The site on coenzyme PQQ synthesis protein D posed a problem of mixed chemistry. Its largely helical surface set aliphatic side chains and a tyrosine among many carboxylates, so a nanobody had to cover greasy patches without stranding the neighboring charges away from water. All structures and changes in binding described here were computational predictions, and none was observed experimentally.

Target sequence: MIEYEKIPILKKGVVLRETANRKLLLIPEGYIELDDVSWDILRRCDGTKKLGEIIEELKSVYTGDPKIIEEDTLQLLMELKKECLLDFFSS

Starting nanobody: EVQLVESGGGLVQPGGSLRLSCAASGGNSNLPRVGWFRQAPGKEREFVAAIDLFADSTAYADSVKGRFTISADNSKNTAYLQMNSLKPEDTAVYYCAKEGVFGQYDWGQGTLVTVSS

Structure prediction before any mutation:
């Protein structure tokens, strides 16, 4: 279970990069091209914000259904955690 | 693993309308971002329309703007493509697609749309 009080952060060696109008997640094995929404979510995972704060920020920026915003954010972060690209920490 | 199944294709006269459906099941069947593509015989698959429920936005190929409307009902795990004012050049196999986080597309098997007199 993901707790909204935990702080998501990209793991060592996982870096966001924007070049030539492409948004990339650089990983040890290569890279993953991100859409604008995924890039915006991950740039907030810098170790300074609780998951709940990140979700509230996204709800304030995007006009989609708040439940979809929350569910899609959680899905992205859970998939990255499953691939050992992101972790959650207690403050 | 998610499965996508298109339906609603068929034969229609020029000027007619069809509504395509894309039902997602299995795996992660949420459809926050889904697209429609089409492939005419002997041609490359081309983009038709996309919807992003996170950003509350849609995009359309120029050739279908004003005639086609994409929508989705995430509570039913289903996306739709309403096609109006159909032309013979719209004849193609239509595919829905869901893009995964790691660049993997999940594709349906396609539904044939034929626009002919």

Residues are numbered sequentially along each chain, without an antibody numbering scheme. All mutations were in the nanobody, and each variant was made from and compared with the parent, the leading design at that point.

At the start, the nanobody's F54 in CDR2 lay among target V37, I41, L58, Y62, I69 and D72, with a backbone hydrogen bond to target G64. R33 in CDR1 formed salt bridges with target D35 and D72. In CDR3, V101 rested against target L76 and E79, and F102 against target I32, L80, E83 and L85.

## Variant 1: F102L and Q104R

With F102L and Q104R in CDR3, predicted affinity was essentially unchanged. The leucine kept target I32 and L80 but did not reach E83 or L85, which suggested that the aromatic ring was dispensable. Neither glutamine nor arginine at 104 held a steady contact. The starting design remained the parent.

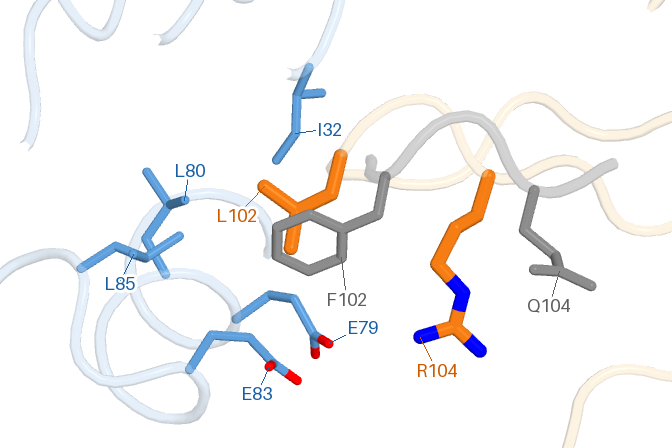
F102L and Q104R near target I32, E79, L80, E83 and L85, with old side chains in gray, new ones in orange and target residues in blue. Here and below, any dashes link polar atoms that lie close in one sampled model; the discussion ignores those that don't recur across predictions.

## Variant 2: N28Q, D52W and D56Q

N28Q in CDR1, with D52W and D56Q in CDR2, lowered predicted affinity. In the parent, N28 hydrogen-bonded to target Q75, D52 grazed target V37, and D56 brushed target T63 and G64. Tryptophan may have been too bulky, but the variant could not be placed reliably, so its contacts offered no explanation.

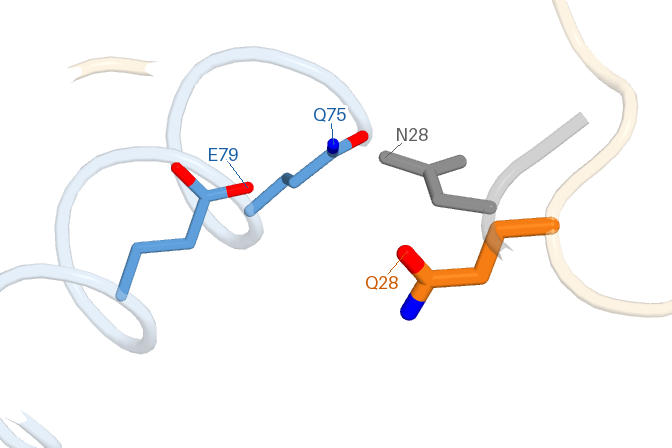
N28Q beside target Q75 and E79.

## Variant 3: F54M, V101P and Q104R

Predicted affinity fell with F54M, V101P and Q104R. A flexible thioether replaced the ring near target V37 and Y62, and proline constrained the backbone facing target L76. With no dependable model of the complex, the loss could not be assigned to any one mutation.

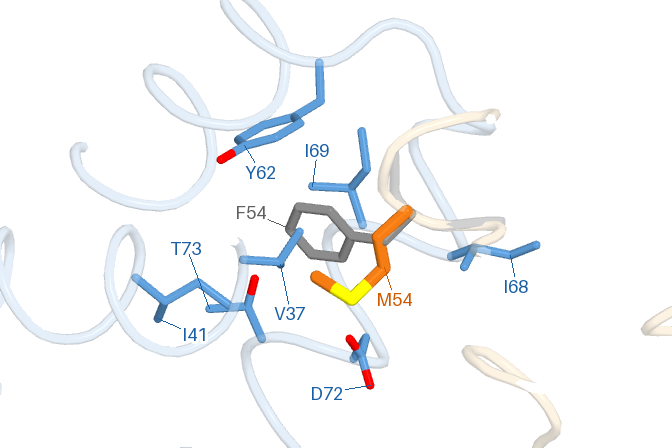
F54M overlaid on the parent's pose, among target V37, I41, Y62, I68, I69, D72 and T73.

## Variant 4: R33L, F54V and V101R

The combination of R33L, F54V and V101R also gave lower predicted affinity. Leucine could not replace the salt bridges to target D35 and D72, valine offered much less surface than phenylalanine, and arginine brought charge to a position beside target L76. Each was a plausible cost, though the binding mode was unresolved.

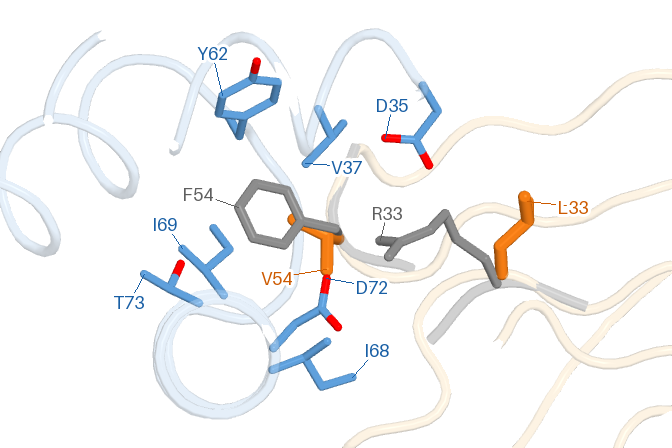
F54V and R33L superimposed on the parent's pose, with target D35, V37, Y62, I68, I69, D72 and T73.

## Variant 5: D56H and F102R

For D56H with F102R, predicted affinity was lower. The model settled on no clear arrangement. Although target E83 was nearby, F102 had mainly touched hydrocarbon side chains, and I32, L80 and L85 were probably poor company for a guanidinium group.

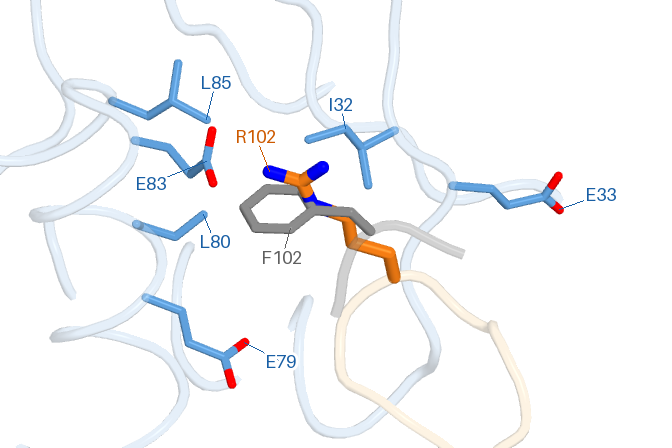
F102R with target I32, E33, E79, L80, E83 and L85.

## Variant 6: N28Q, R33Y and F54M

N28Q, R33Y and F54M together reduced predicted affinity. Tyrosine could donate a hydrogen bond but lacked the charge that paired R33 with target D35 and D72. That was only one candidate cause, since the other mutations also altered contacting residues and the docking was uncertain.

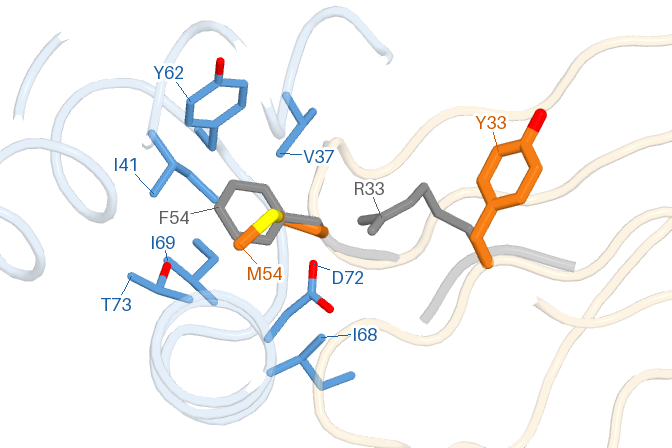
F54M and R33Y laid over the parent's pose, near target V37, I41, Y62, I68, I69, D72 and T73.

## Variant 7: P32F, D56S and V101G

A variant carrying P32F, D56S and V101G had lower predicted affinity. Phenylalanine added bulk where P32 had met target D72, while glycine removed the side chain covering target L76 and E79 and probably loosened CDR3. No trustworthy structure emerged to separate these effects.

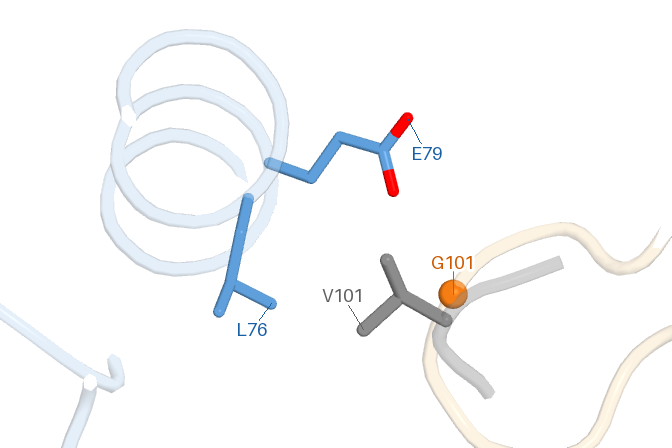
V101G mapped onto the parent's pose, opposite target L76 and E79.

## Variant 8: F54M and Q104R

Pairing F54M with Q104R lowered predicted affinity and left the binding orientation undefined. Since Q104R had been tolerated in variant 1, albeit alongside F102L, the likelier cause in this background was the loss of the ring's broad contact with the target pocket around V37, I41 and I69.

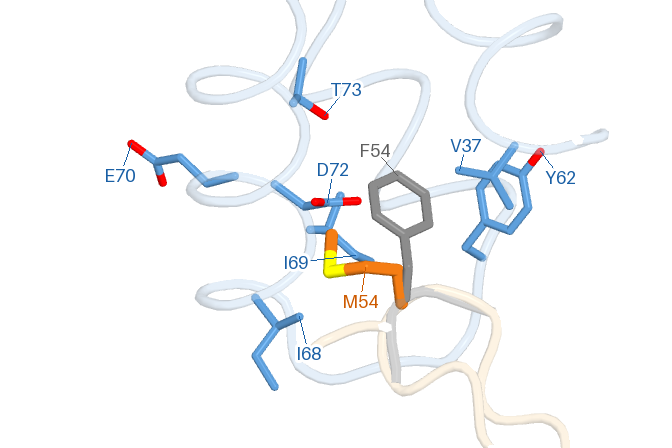
F54M overlaid on the parent's pose, with target V37, Y62, I68, I69, E70, D72 and T73.

## Variant 9: L53I and F102K

Predicted affinity dropped with L53I and F102K. The first changed only the branching of the side chain against target I68, whereas the second put a charge where the ring had met target I32 and L80. No firm pose was obtained, but the parallel with F102R suggested that position 102 preferred a nonpolar residue.

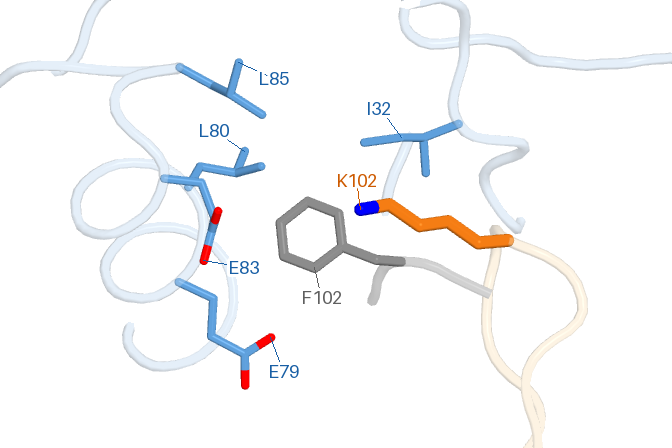
F102K superimposed on the parent's pose, beside target I32, E79, L80, E83 and L85.

## Variant 10: R33P, L53V and D56G

R33P, L53V and D56G produced a lower predicted affinity. Proline removed the charge facing target D35 and D72, valine shortened the reach toward target I68, and glycine could have made CDR2 floppier. The complex was too uncertain to distinguish among them, and the starting design was still the parent.

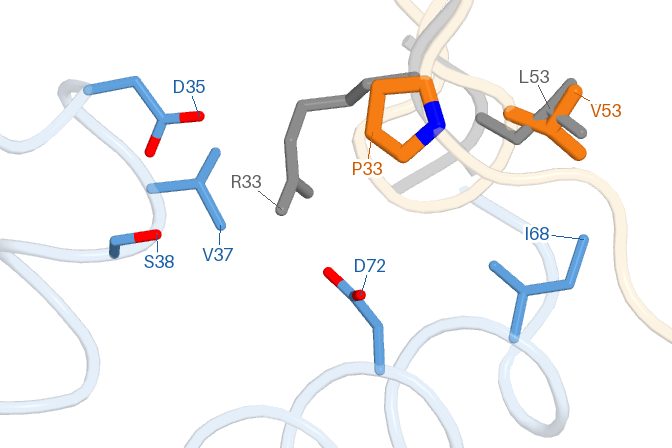
R33P and L53V laid over the parent's pose, near target D35, V37, S38, I68 and D72.

## Variant 11: D52I, F54M and V101P

With D52I, F54M and V101P, predicted affinity was higher. Where D52 had only grazed target V37, isoleucine settled against both V37 and D35, plausibly replacing an unfavorable approach between acids with nonpolar contact. M54 retained target V37, Y62, I69 and D72 but lost I41, L58 and the G64 hydrogen bond. P101 kept target L76 and E79 and added Q75.

Elsewhere, the nanobody's R33 gained a hydrogen bond to target S38 and packing against D72, N28 switched from target Q75 to E71, and F102 left target L85. F54M and V101P had both appeared in variant 3, which pointed toward D52I as the useful difference, although that variant also carried Q104R. All three mutations passed into the new parent.

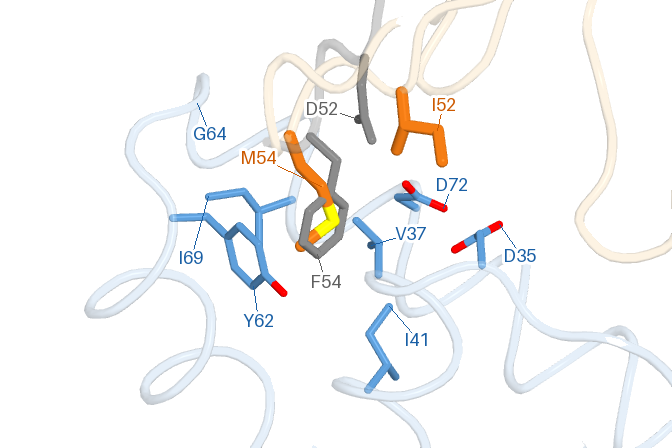
F54M and D52I among target D35, V37, I41, Y62, G64, I69 and D72.

## Variant 12: R33K, I52N and F102Y

Predicted affinity was much lower with R33K, I52N and F102Y, and no reliable complex was found. Lysine kept the charge but lacked the branched guanidinium that had linked target D35, D72 and S38. Asparagine restored polarity beside target V37, and tyrosine added a hydroxyl near target I32 and L80. Any of these could have contributed, and the parent was retained.

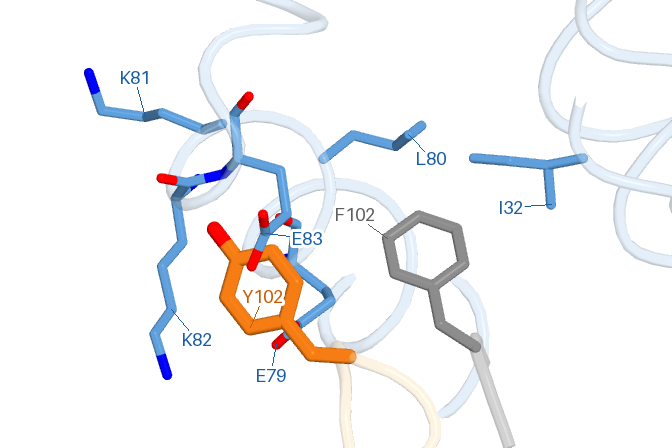
F102Y mapped onto the parent's pose, with target I32, E79, L80, K81, K82 and E83.

## Variant 13: P32L and F102L

P32L and F102L raised predicted affinity. L32 touched target E71 and D72, as proline had in the parent, while L102 held target I32 and L80 and gave up E79. The nanobody's M54 recovered the backbone hydrogen bond to target G64, although N28 lost its bond to E71 and R33 its extra packing against D72. These exchanges did not clearly explain the gain; replacing proline may have let the loops seat better. This variant became the parent.

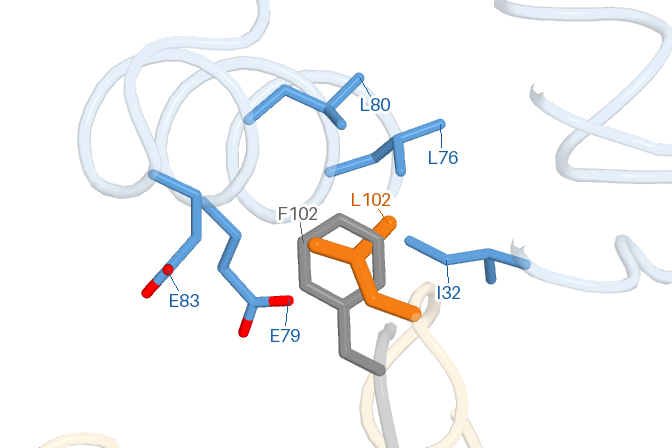
F102L beside target I32, L76, E79, L80 and E83.

## Variant 14: E99K, G103N and Q104R

The CDR3 mutations E99K, G103N and Q104R gave higher predicted affinity. Previously E99 and G103 had no stable partners, and Q104 only skimmed target E79. Now K99 formed a salt bridge with target D35, N103 hydrogen-bonded to the backbone of target E33, and R104 paired with target E79 and E83.

Removing an acid and adding bases probably suited this negatively charged surface, though no mutation could be credited alone. R104 had found no partner in variant 1, so its role seemed to depend on the surrounding loop. All three were carried forward.

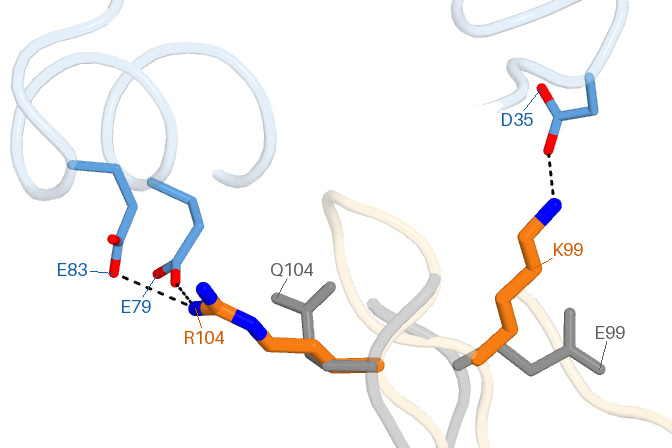
Q104R and E99K with target D35, E79 and E83.

## Variant 15: N30S, L32T and L53I

N30S, L32T and L53I left predicted affinity about the same. N30 had hydrogen-bonded to target E71 and Q75; serine rested against E71 and bonded to Q75 through its backbone. T32 preserved the contacts with target E71 and D72 and added a hydrogen bond to Q75, while I53 still met target I68. The nanobody's M54 lost target I41 and I68, and P101 lost Q75. Gains and losses apparently balanced, and the parent stayed.

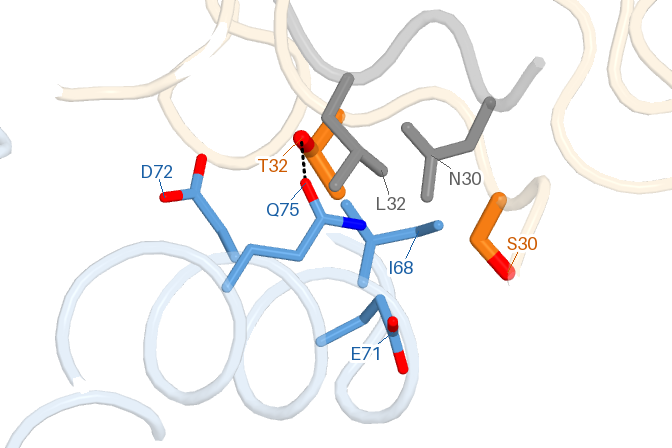
L32T and N30S near target I68, E71, D72 and Q75.

## Variant 16: L32N and N103D

L32N with N103D sharply lowered predicted affinity. N32 hydrogen-bonded to target D72 and touched I68 but left E71. D103 lost the hydrogen bond to the target E33 backbone, perhaps because aspartate has no side-chain donor, and it brought negative charge to an acidic surface. The nanobody's N28 replaced N30 as a partner for target Q75, and M54 slipped from target I41 and I68. Either mutation could have driven the loss, and neither was kept.

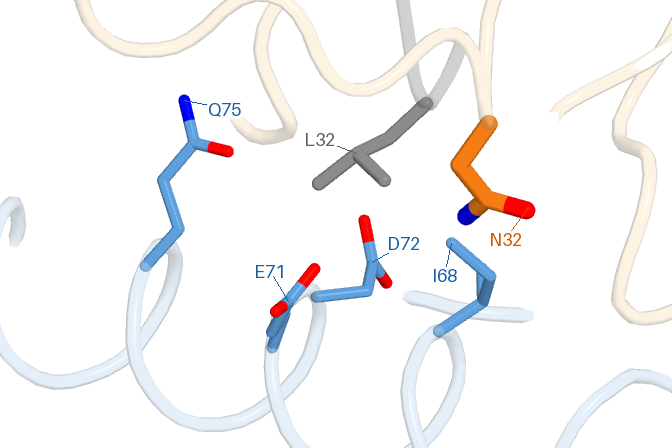
L32N beside target I68, E71, D72 and Q75.

## Variant 17: N30R and A55D

Predicted affinity declined with N30R and A55D. Arginine exchanged the hydrogen bonds to target E71 and Q75 for an E71 salt bridge and contact with I68. D55 lay against target V37 as well as Y62, probably a costly place for a carboxylate. Elsewhere, the nanobody's L32 reached target Q75, M54 reached L58, and framework N74 bonded to D65. However, M54 lost target I68 and the G64 hydrogen bond, and K99 lost its bridge to D35. The parent was unchanged.

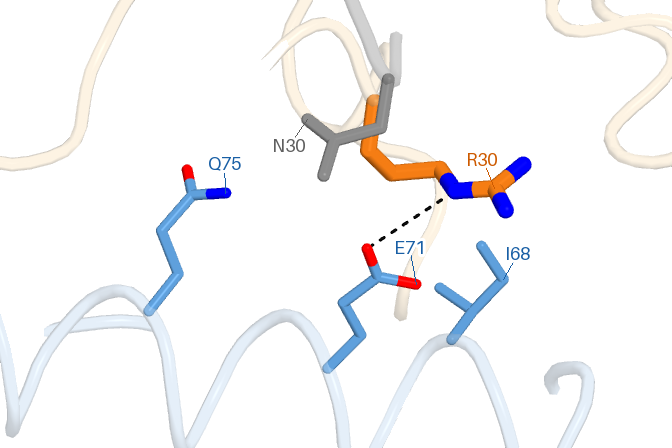
N30R with target I68, E71 and Q75.

## Variant 18: R33F and M54I

R33F and M54I gave a far lower predicted affinity, with no credible placement on the target. Phenylalanine could reproduce neither the salt bridges to target D35 and D72 nor the hydrogen bond to S38. Branched isoleucine may also have fitted less well than methionine among target V37, I41, Y62 and I69.

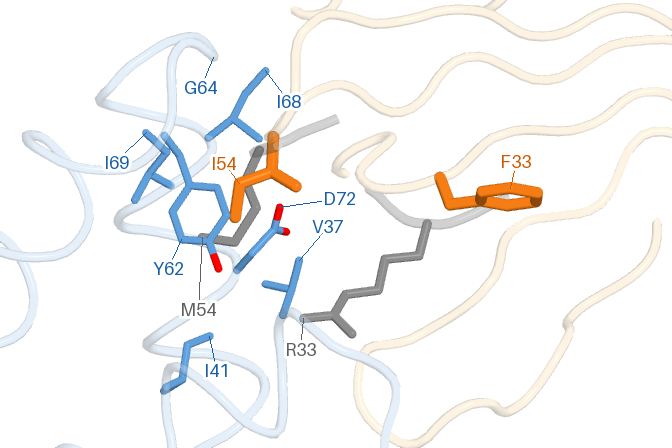
M54I and R33F overlaid on the parent's pose, among target V37, I41, Y62, G64, I68, I69 and D72.

## What the predictions favored

Variant 14 was the best design overall, carrying P32L, D52I, F54M, E99K, V101P, F102L, G103N and Q104R. Its predicted affinity was much higher than that of the starting nanobody, although its interface was modelled with only moderate confidence.

Final nanobody: EVQLVESGGGLVQPGGSLRLSCAASGGNSNLLRVGWFRQAPGKEREFVAAIILMADSTAYADSVKGRFTISADNSKNTAYLQMNSLKPEDTAVYYCAKKGPLNRYDWGQGTLVTVSS

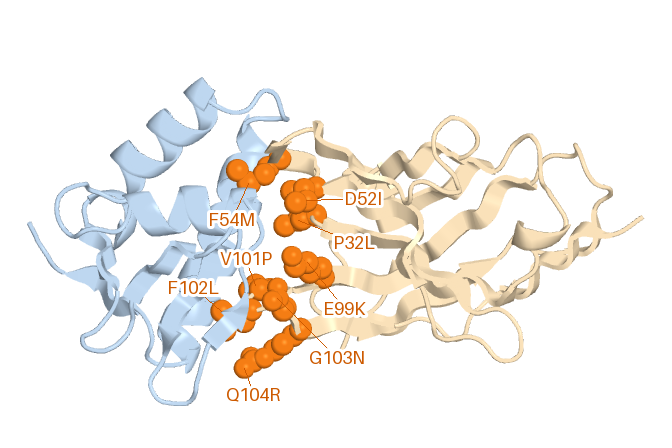
The final complex, with the target in pale blue, the nanobody in pale orange and side chains that differ from the start as orange spheres.

The predictions favored nonpolar side chains over the target's hydrophobic patches. In CDR2, this meant isoleucine at 52 against target V37, leucine or isoleucine at 53 against I68, and alanine at 55 against Y62. Methionine at 54 occupied the pocket and bonded through its backbone to G64, but appeared in an improved design only once I52 was present. In CDR3, proline at 101 covered target L76, and leucine at 102 met I32 and L80.

Around these patches, the predictions favored bases and hydrogen-bond donors: R33 for target D35, D72 and S38, K99 for D35, R104 for E79 and E83, and N103 for the E33 backbone. Facing target E71, D72 and Q75, nanobody positions 30 and 32 accepted asparagine with leucine, or serine with threonine.

The changes to avoid, all inferred from combined mutations, were replacing R33, even with lysine, putting valine or isoleucine at 54, placing a charge at 102, and introducing aspartate at 55 or 103. Positive charge appeared useful where it could reach a target carboxylate while leaving the nonpolar contacts and backbone hydrogen bonds intact.